The target is the bacterial endoribonuclease YbeY.

Target sequence: MSLFINVSGYKLVENKNITLILDSYLPNNLSTNKVSFDIVFVSKAKIQEMNKKYLNKDSATDVLSFALDQDFQTSSNLDQTINLGDVFICREMAKAKEHEINFLIVHGFLHLIGLDHSSLRQSQKWDKIEKKILTDLVIN

Starting binder sequence: SSGPGWALRLRLRFDGESYVIEAPRNISAADLERMYALMQRLAEIARQFHRMFLLNGPGGPPPPEVQERLAAMAEEFQRTLAEIERIQERVERQ

Backbone model:
Amino acid sequence: MSLFINVSGYKLVENKNITLILDSYLPNNLSTNKVSFDIVFVSKAKIQEMNKKYLNKDSATDVLSFALDQDFQTSSNLDQTINLGDVFICREMAKAKEHEINFLIVHGFLHLIGLDHSSLRQSQKWDKIEKKILTDLVIN
Amino acid sequence: SSGPGWALRLRLRFDGESYVIEAPRNISAADLERMYALMQRLAEIARQFHRMFLLNGPGGPPPPEVQERLAAMAEEFQRTLAEIERIQERVERQ
Repeated sequence: MSLFINVSGYKLVENKNITLILDSYLPNNLSTNKVSFDIVFVSKAKIQEMNKKYLNKDSATDVLSFALDQDFQTSSNLDQTINLGDVFICREMAKAKEHEINFLIVHGFLHLIGLDHSSLRQSQKWDKIEKKILTDLVIN
Repeated sequence: SSGPGWALRLRLRFDGESYVIEAPRNISAADLERMYALMQRLAEIARQFHRMFLLNGPGGPPPPEVQERLAAMAEEFQRTLAEIERIQERVERQ
């Protein structure tokens, strides 16, 4: 398994299989490395502040993703760990929007691996992958 | 095949600046292992700095304790980079 998820700000006791399932969806150029990303649980006030300051939106949201602008490559047989960035989650807003935490983790992960859903073509690709991952999480 | 002229390549942003750091192909196994560890440390420092910046927000100055931690990270980043540069210079002279 090449994927590791670090969690802070709340003790997530949920689906141990989420890491295993998301690992199988890593892009090919990442799947041969140790890959990690962080989930950071924050307050409603904090995520609203972040949403306004970084995305110029005045509303609270339940998830924000910030990809780390790094690229570490090797032309040798060295193992390396690549961190994709941070997924900030607000539990209070997730509850208000009736979103499952696992849904928000998947949503943030897709952004971190470089997927987008701003165009019709991108939205179709996004929806297909997201639905497949969420189905895998329910079955497993 | 004619691959790149580097054995390791790290691209990152730190404190508003962009960096590209490389270990050359003609590096010894010991220097390669050392360069790898140093480059991983740079990447980790940049990650921690970026997260701390995000959580403390732009705008006003951060609290003094946060300022001290950010300054310490910047100092470690520069020390680590200087050590990388010393290895690069040594290898270049071979």

All structures and binding changes described here are computed predictions, not laboratory measurements.

## Design 1: R13K+A43N

Carrying R13K+A43N, the binder is predicted to bind less well than the parent sequence. On its first strand, K13 keeps the contact with target D69 and adds a salt bridge. On its first helix, N43 packs and hydrogen-bonds against target Q70, which A43 bonded through its backbone. The added contacts do not explain the decline, and both mutations are dropped.

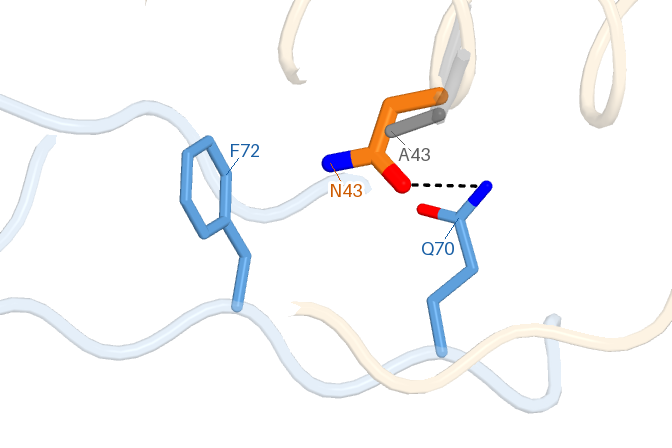
A43N near target Q70 and F72, with the old side chain gray, the new one orange and target residues blue. These views use one predicted model apiece and draw its polar contacts as dashes; the description keeps to bonds found in a majority of the models.

## Design 2: A46L+H50Q

The A46L+H50Q variant appears, in the model, to bind more weakly than the parent sequence. In the helix, L46 only grazes the target, as alanine did, while Q50 trades packing on target L68 for a hydrogen bond to the A67 backbone. Binder R11 also loses its salt bridge to target D69. Neither mutation can be singled out, and neither is kept.

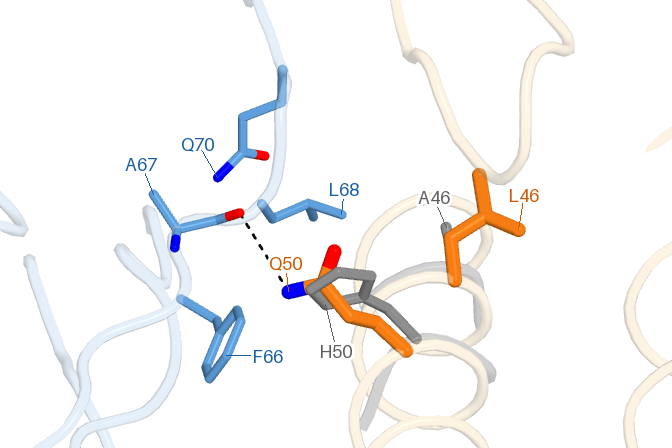
A46L and H50Q with target F66, A67, L68 and Q70.

## Design 3: F53Q+P58A

Relative to the parent sequence, F53Q+P58A improves predicted binding. Helix position 53 bonds to target Y54 through its backbone with either side chain. P58 contacted target K53 and Y54, whereas A58 packs on E49 and M50. Removing the rigid proline may let the helix end settle differently, although F53Q could also contribute. This design becomes the parent sequence.

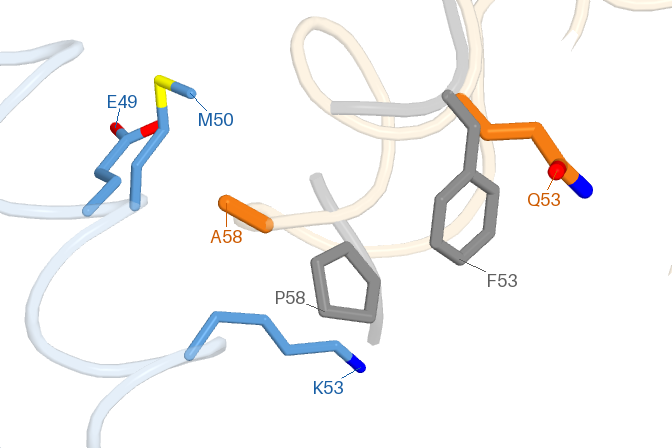
F53Q and P58A with target E49, M50 and K53, the old binder overlaid on the new pose.

## Design 4: A43M

With A43M, the binder is expected to bind better than the parent sequence. Methionine gives up the backbone hydrogen bond to target Q70 but packs against both Q70 and F72. Its long, flexible, nonpolar side chain probably covers surface that alanine cannot reach. A43M is carried forward.

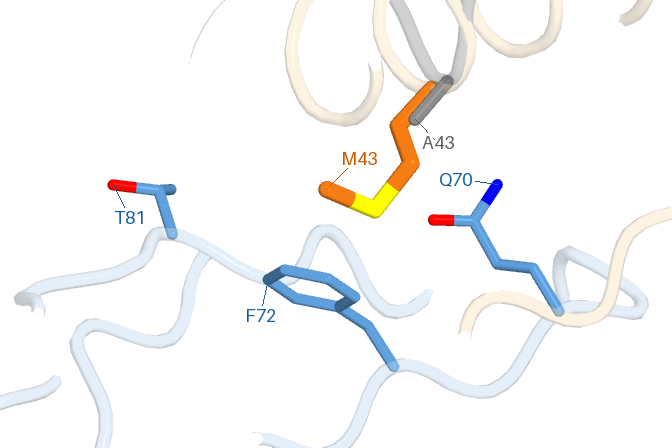
A43M with target Q70, F72 and T81.

## Design 5: L10I

The L10I variant is predicted to bind far more weakly than the parent sequence. This strand residue still touches target F72, but binder M39 loses its contact with F72, and L12 its contact with Q70. Branching next to the backbone may disturb the close packing around the target's aromatic ring. Leucine stays.

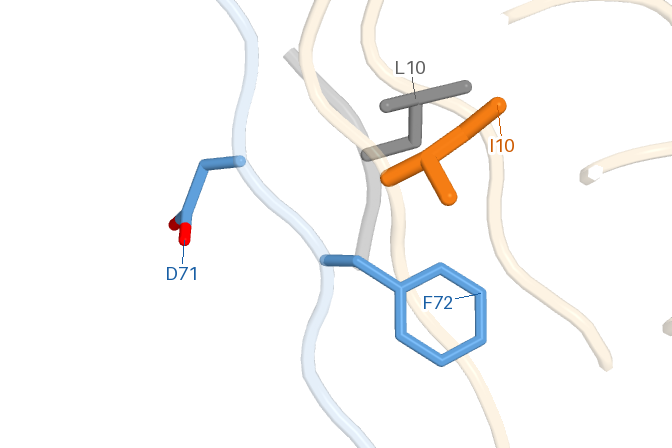
L10I with target D71 and F72.

## Design 6: M39L

Compared with the parent sequence, M39L diminishes predicted binding. Both side chains pack on target F72 from the helix, so the contacts offer no clear explanation. Unbranched methionine may simply fit the ring better, and it is retained.

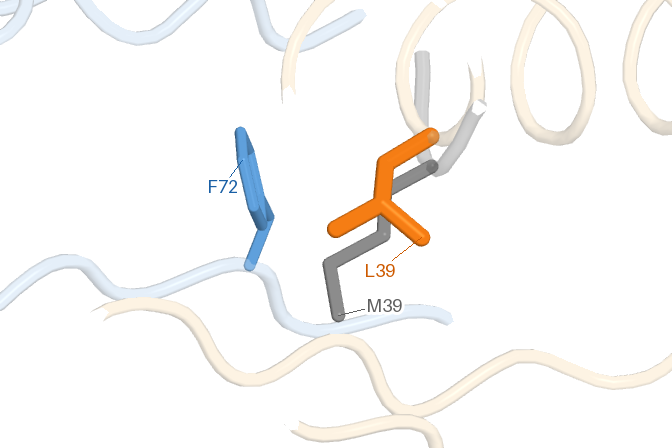
M39L with target F72.

## Design 7: L32W+R47W

Carrying L32W+R47W, the binder is predicted to bind much less well than the parent sequence. In the helix, W32 contacts target T74 instead of L78, and binder Y36 also loses L78. W47 hydrogen-bonds to target D86 but cannot reproduce the arginine's salt bridge to D38. Added bulk and lost charge are both plausible causes, and the pair is discarded.

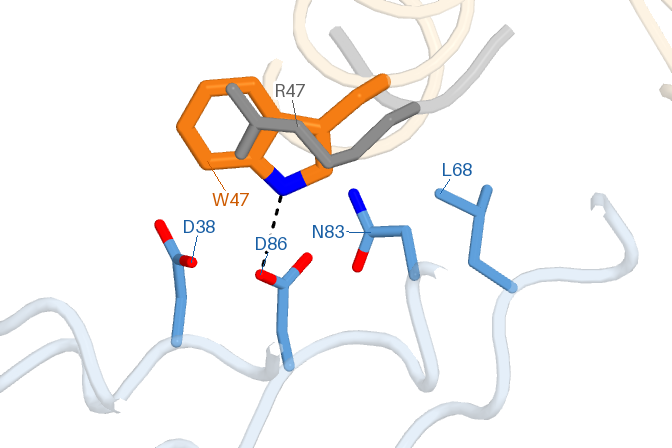
R47W with target D38, L68, N83 and D86.

## Design 8: Y36L+M43A

In the model, the Y36L+M43A variant binds more weakly than the parent sequence. From the helix, Y36 packed on target F72, L78, D79 and Q80 and hydrogen-bonded to the backbone there. Leucine, shorter and lacking a hydroxyl, reaches only F72. M43A also undoes the gain of design 4, so the cost of losing tyrosine is uncertain. Neither mutation is kept.

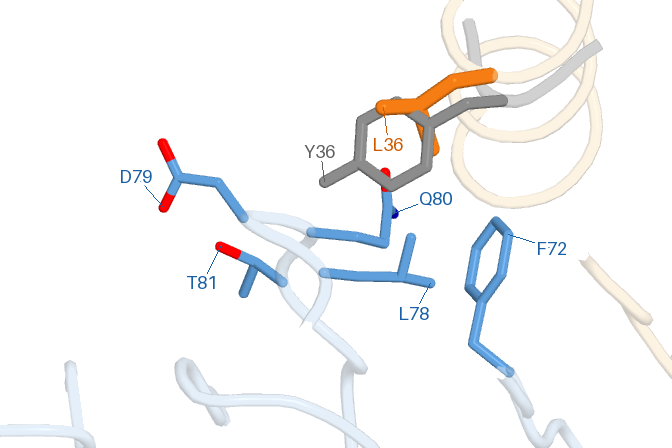
Y36L with target F72, L78, D79, Q80 and T81.

## Design 9: M43A+H50R

Against the parent sequence, M43A+H50R lowers predicted binding. Where histidine packed on target L68, R50 also packs on F66, hydrogen-bonds to the F66 and A67 backbone and forms a salt bridge with D86. These additions apparently fail to offset the loss of M43 packing on target Q70 and F72. The parent sequence stands.

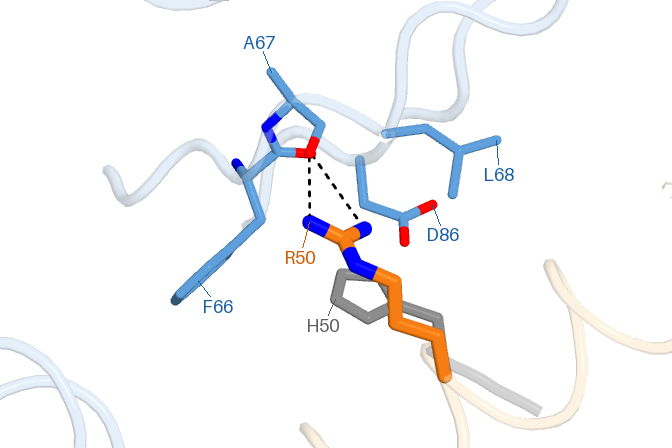
H50R with target F66, A67, L68 and D86.

## Design 10: L8R+R51E

With L8R+R51E, the binder is expected to be severely impaired relative to the parent sequence. No reliable pose emerges, so only the former contacts can be described. Strand residue L8 packed on target F72 and T74, a site likely to disfavor a charge. Helix residue R51 formed salt bridges with target D38 and D86, which should repel glutamate. Both mutations are rejected.

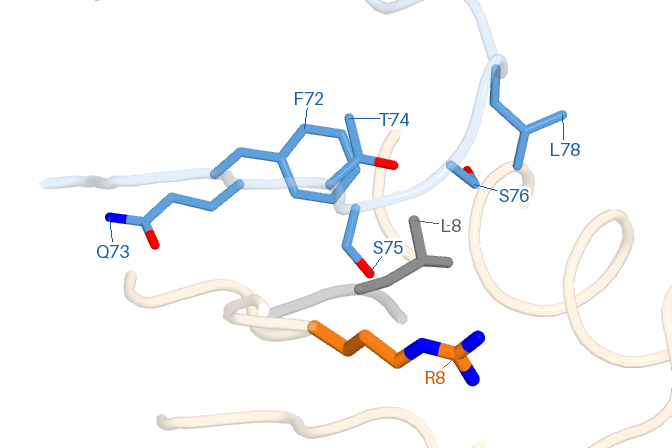
L8R with target F72 through S76 and L78, the variant overlaid on the earlier pose.

## Design 11: L10N

The L10N variant is predicted to bind far more weakly than the parent sequence. The model cannot place it on the target with confidence. A small polar amide is probably a poor substitute for leucine against target F72. Together with L10I, this suggests that the position needs both nonpolar character and a particular shape. L10 remains.

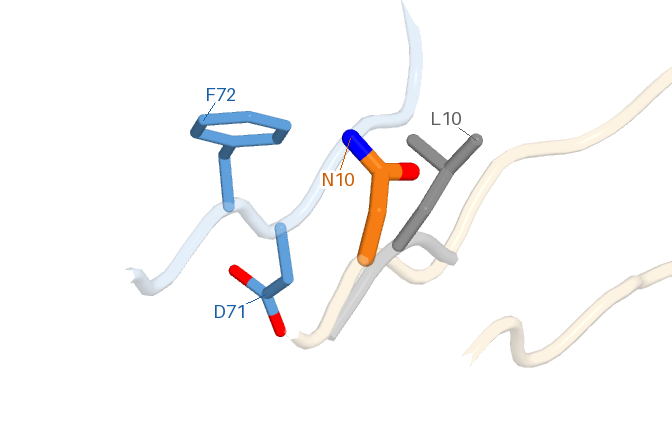
L10N with target D71 and F72.

## Design 12: L55V

Judged against the parent sequence, L55V leaves predicted binding about the same. Late in the helix, valine keeps the backbone hydrogen bond to target K46 and the packing on F88, and adds packing on K46. The site seems to tolerate a smaller aliphatic residue, but the mutation is not adopted.

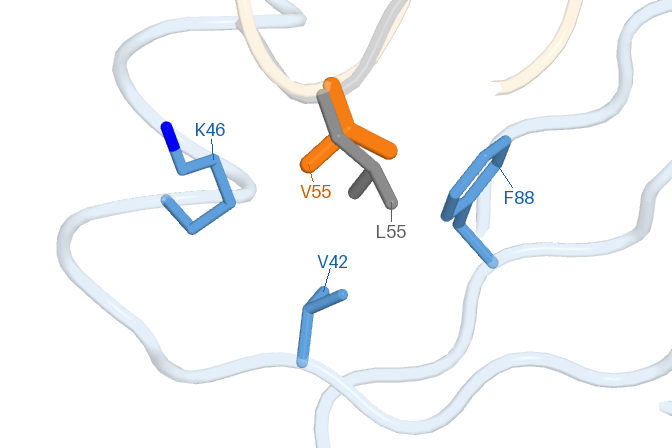
L55V with target V42, K46 and F88.

## Design 13: W6V+Y36H

Carrying W6V+Y36H, the binder is predicted to bind less well than the parent sequence. In the loop before the strand, W6 lay against target Q73 and T74, whereas valine only brushes S75. H36 retains target F72, L78 and the D79 backbone bond but no longer packs on D79 or Q80. Both smaller residues cover less surface, which may explain the decline, and neither is kept.

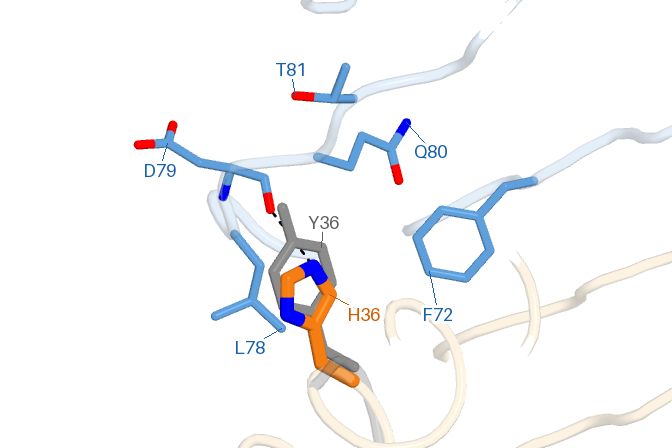
Y36H with target F72, L78, D79, Q80 and T81.

## Design 14: H50Q+L55I

The H50Q+L55I variant appears, in the model, to bind more strongly than the parent sequence. The Q50 amide hydrogen-bonds to the target A67 backbone and, unlike in design 2, preserves packing on L68. I55 keeps the leucine's contacts and adds packing on target K46. Valine added that contact without benefit, and H50Q was previously part of a weaker design, so the gain cannot be assigned to either mutation. Both enter the parent sequence.

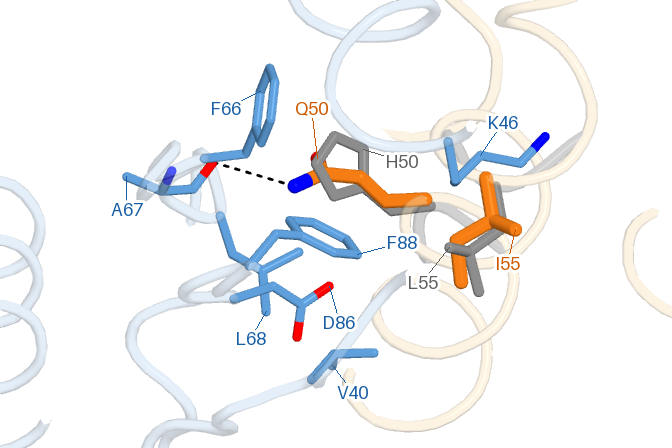
H50Q and L55I with target V40, K46, F66, A67, L68, D86 and F88.

## Design 15: R9K+L32E

Relative to the parent sequence, R9K+L32E makes little difference to predicted binding. Strand position 9 pairs with target Q73 backbone to backbone, which lysine does as well as arginine. E32 still packs on target L78 and adds a hydrogen bond to S76, suggesting that this site accepts a polar residue. The parent sequence is retained.

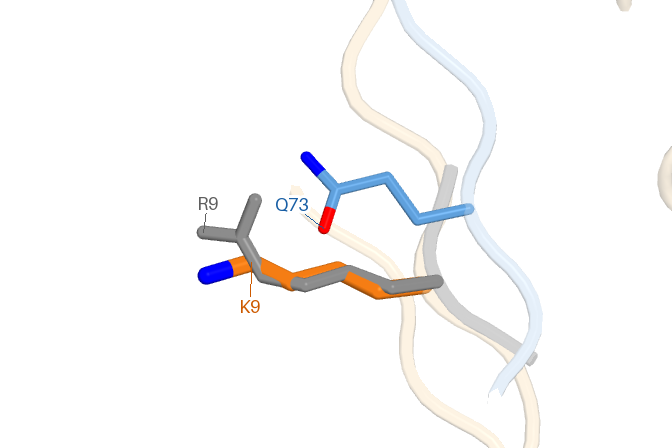
R9K with target Q73.

## Design 16: L12V+R13K

With L12V+R13K, the binder is expected to bind about as well as the parent sequence. On the strand, V12 still packs on target Q70, and K13 keeps both the packing and the backbone pairing with D69. This tolerance hints that A43N was the costlier mutation in design 1. Neither change is adopted.

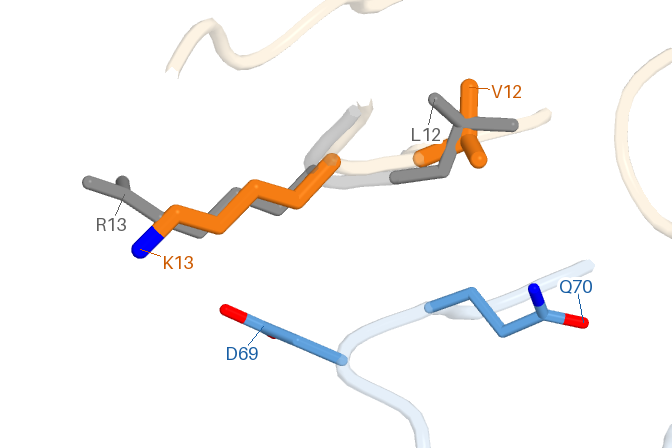
L12V and R13K with target D69 and Q70.

## Final design and target preferences

The best binder is design 14, which carries A43M+H50Q+F53Q+L55I+P58A and is predicted to bind far better than the starting sequence, with a confidently modelled interface.

Final sequence: SSGPGWALRLRLRFDGESYVIEAPRNISAADLERMYALMQRLMEIARQFQRMQLINGAGGPPPPEVQERLAAMAEEFQRTLAEIERIQERVERQ

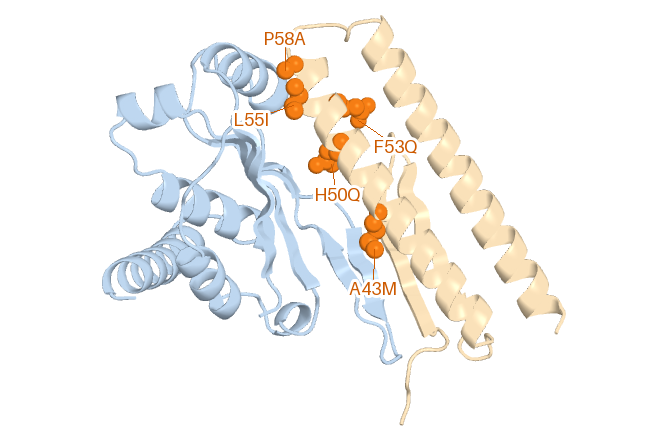
The final complex, with the target pale blue, the binder pale orange and side chains that differ from the start as orange spheres.

The predictions favor a binder strand that pairs with the target backbone from D69 to S75, and a helix that helps enclose target F72. Around that ring, they favor binder L8, L10, Y36, M39 and M43, with W6 covering target Q73 and T74. Shape matters here, since even L10I and M39L reduce predicted binding. Farther along the helix, they favor arginines at 47 and 51 facing the acidic target patch of D38 and D86, and aliphatic residues at 54 and 55 against target F88. Binder Q50 with I55, and Q53 with A58, are supported only as pairs.

Conservative changes appear tolerated at binder positions 9, 12, 13 and 55, as does glutamate at 32. The predictions argue against small or polar residues beside target F72 and, on evidence from paired mutations, against shrinking the binder's aromatic residues at 6 and 36, placing tryptophan at 32 and 47, or removing positive charge opposite the target aspartates.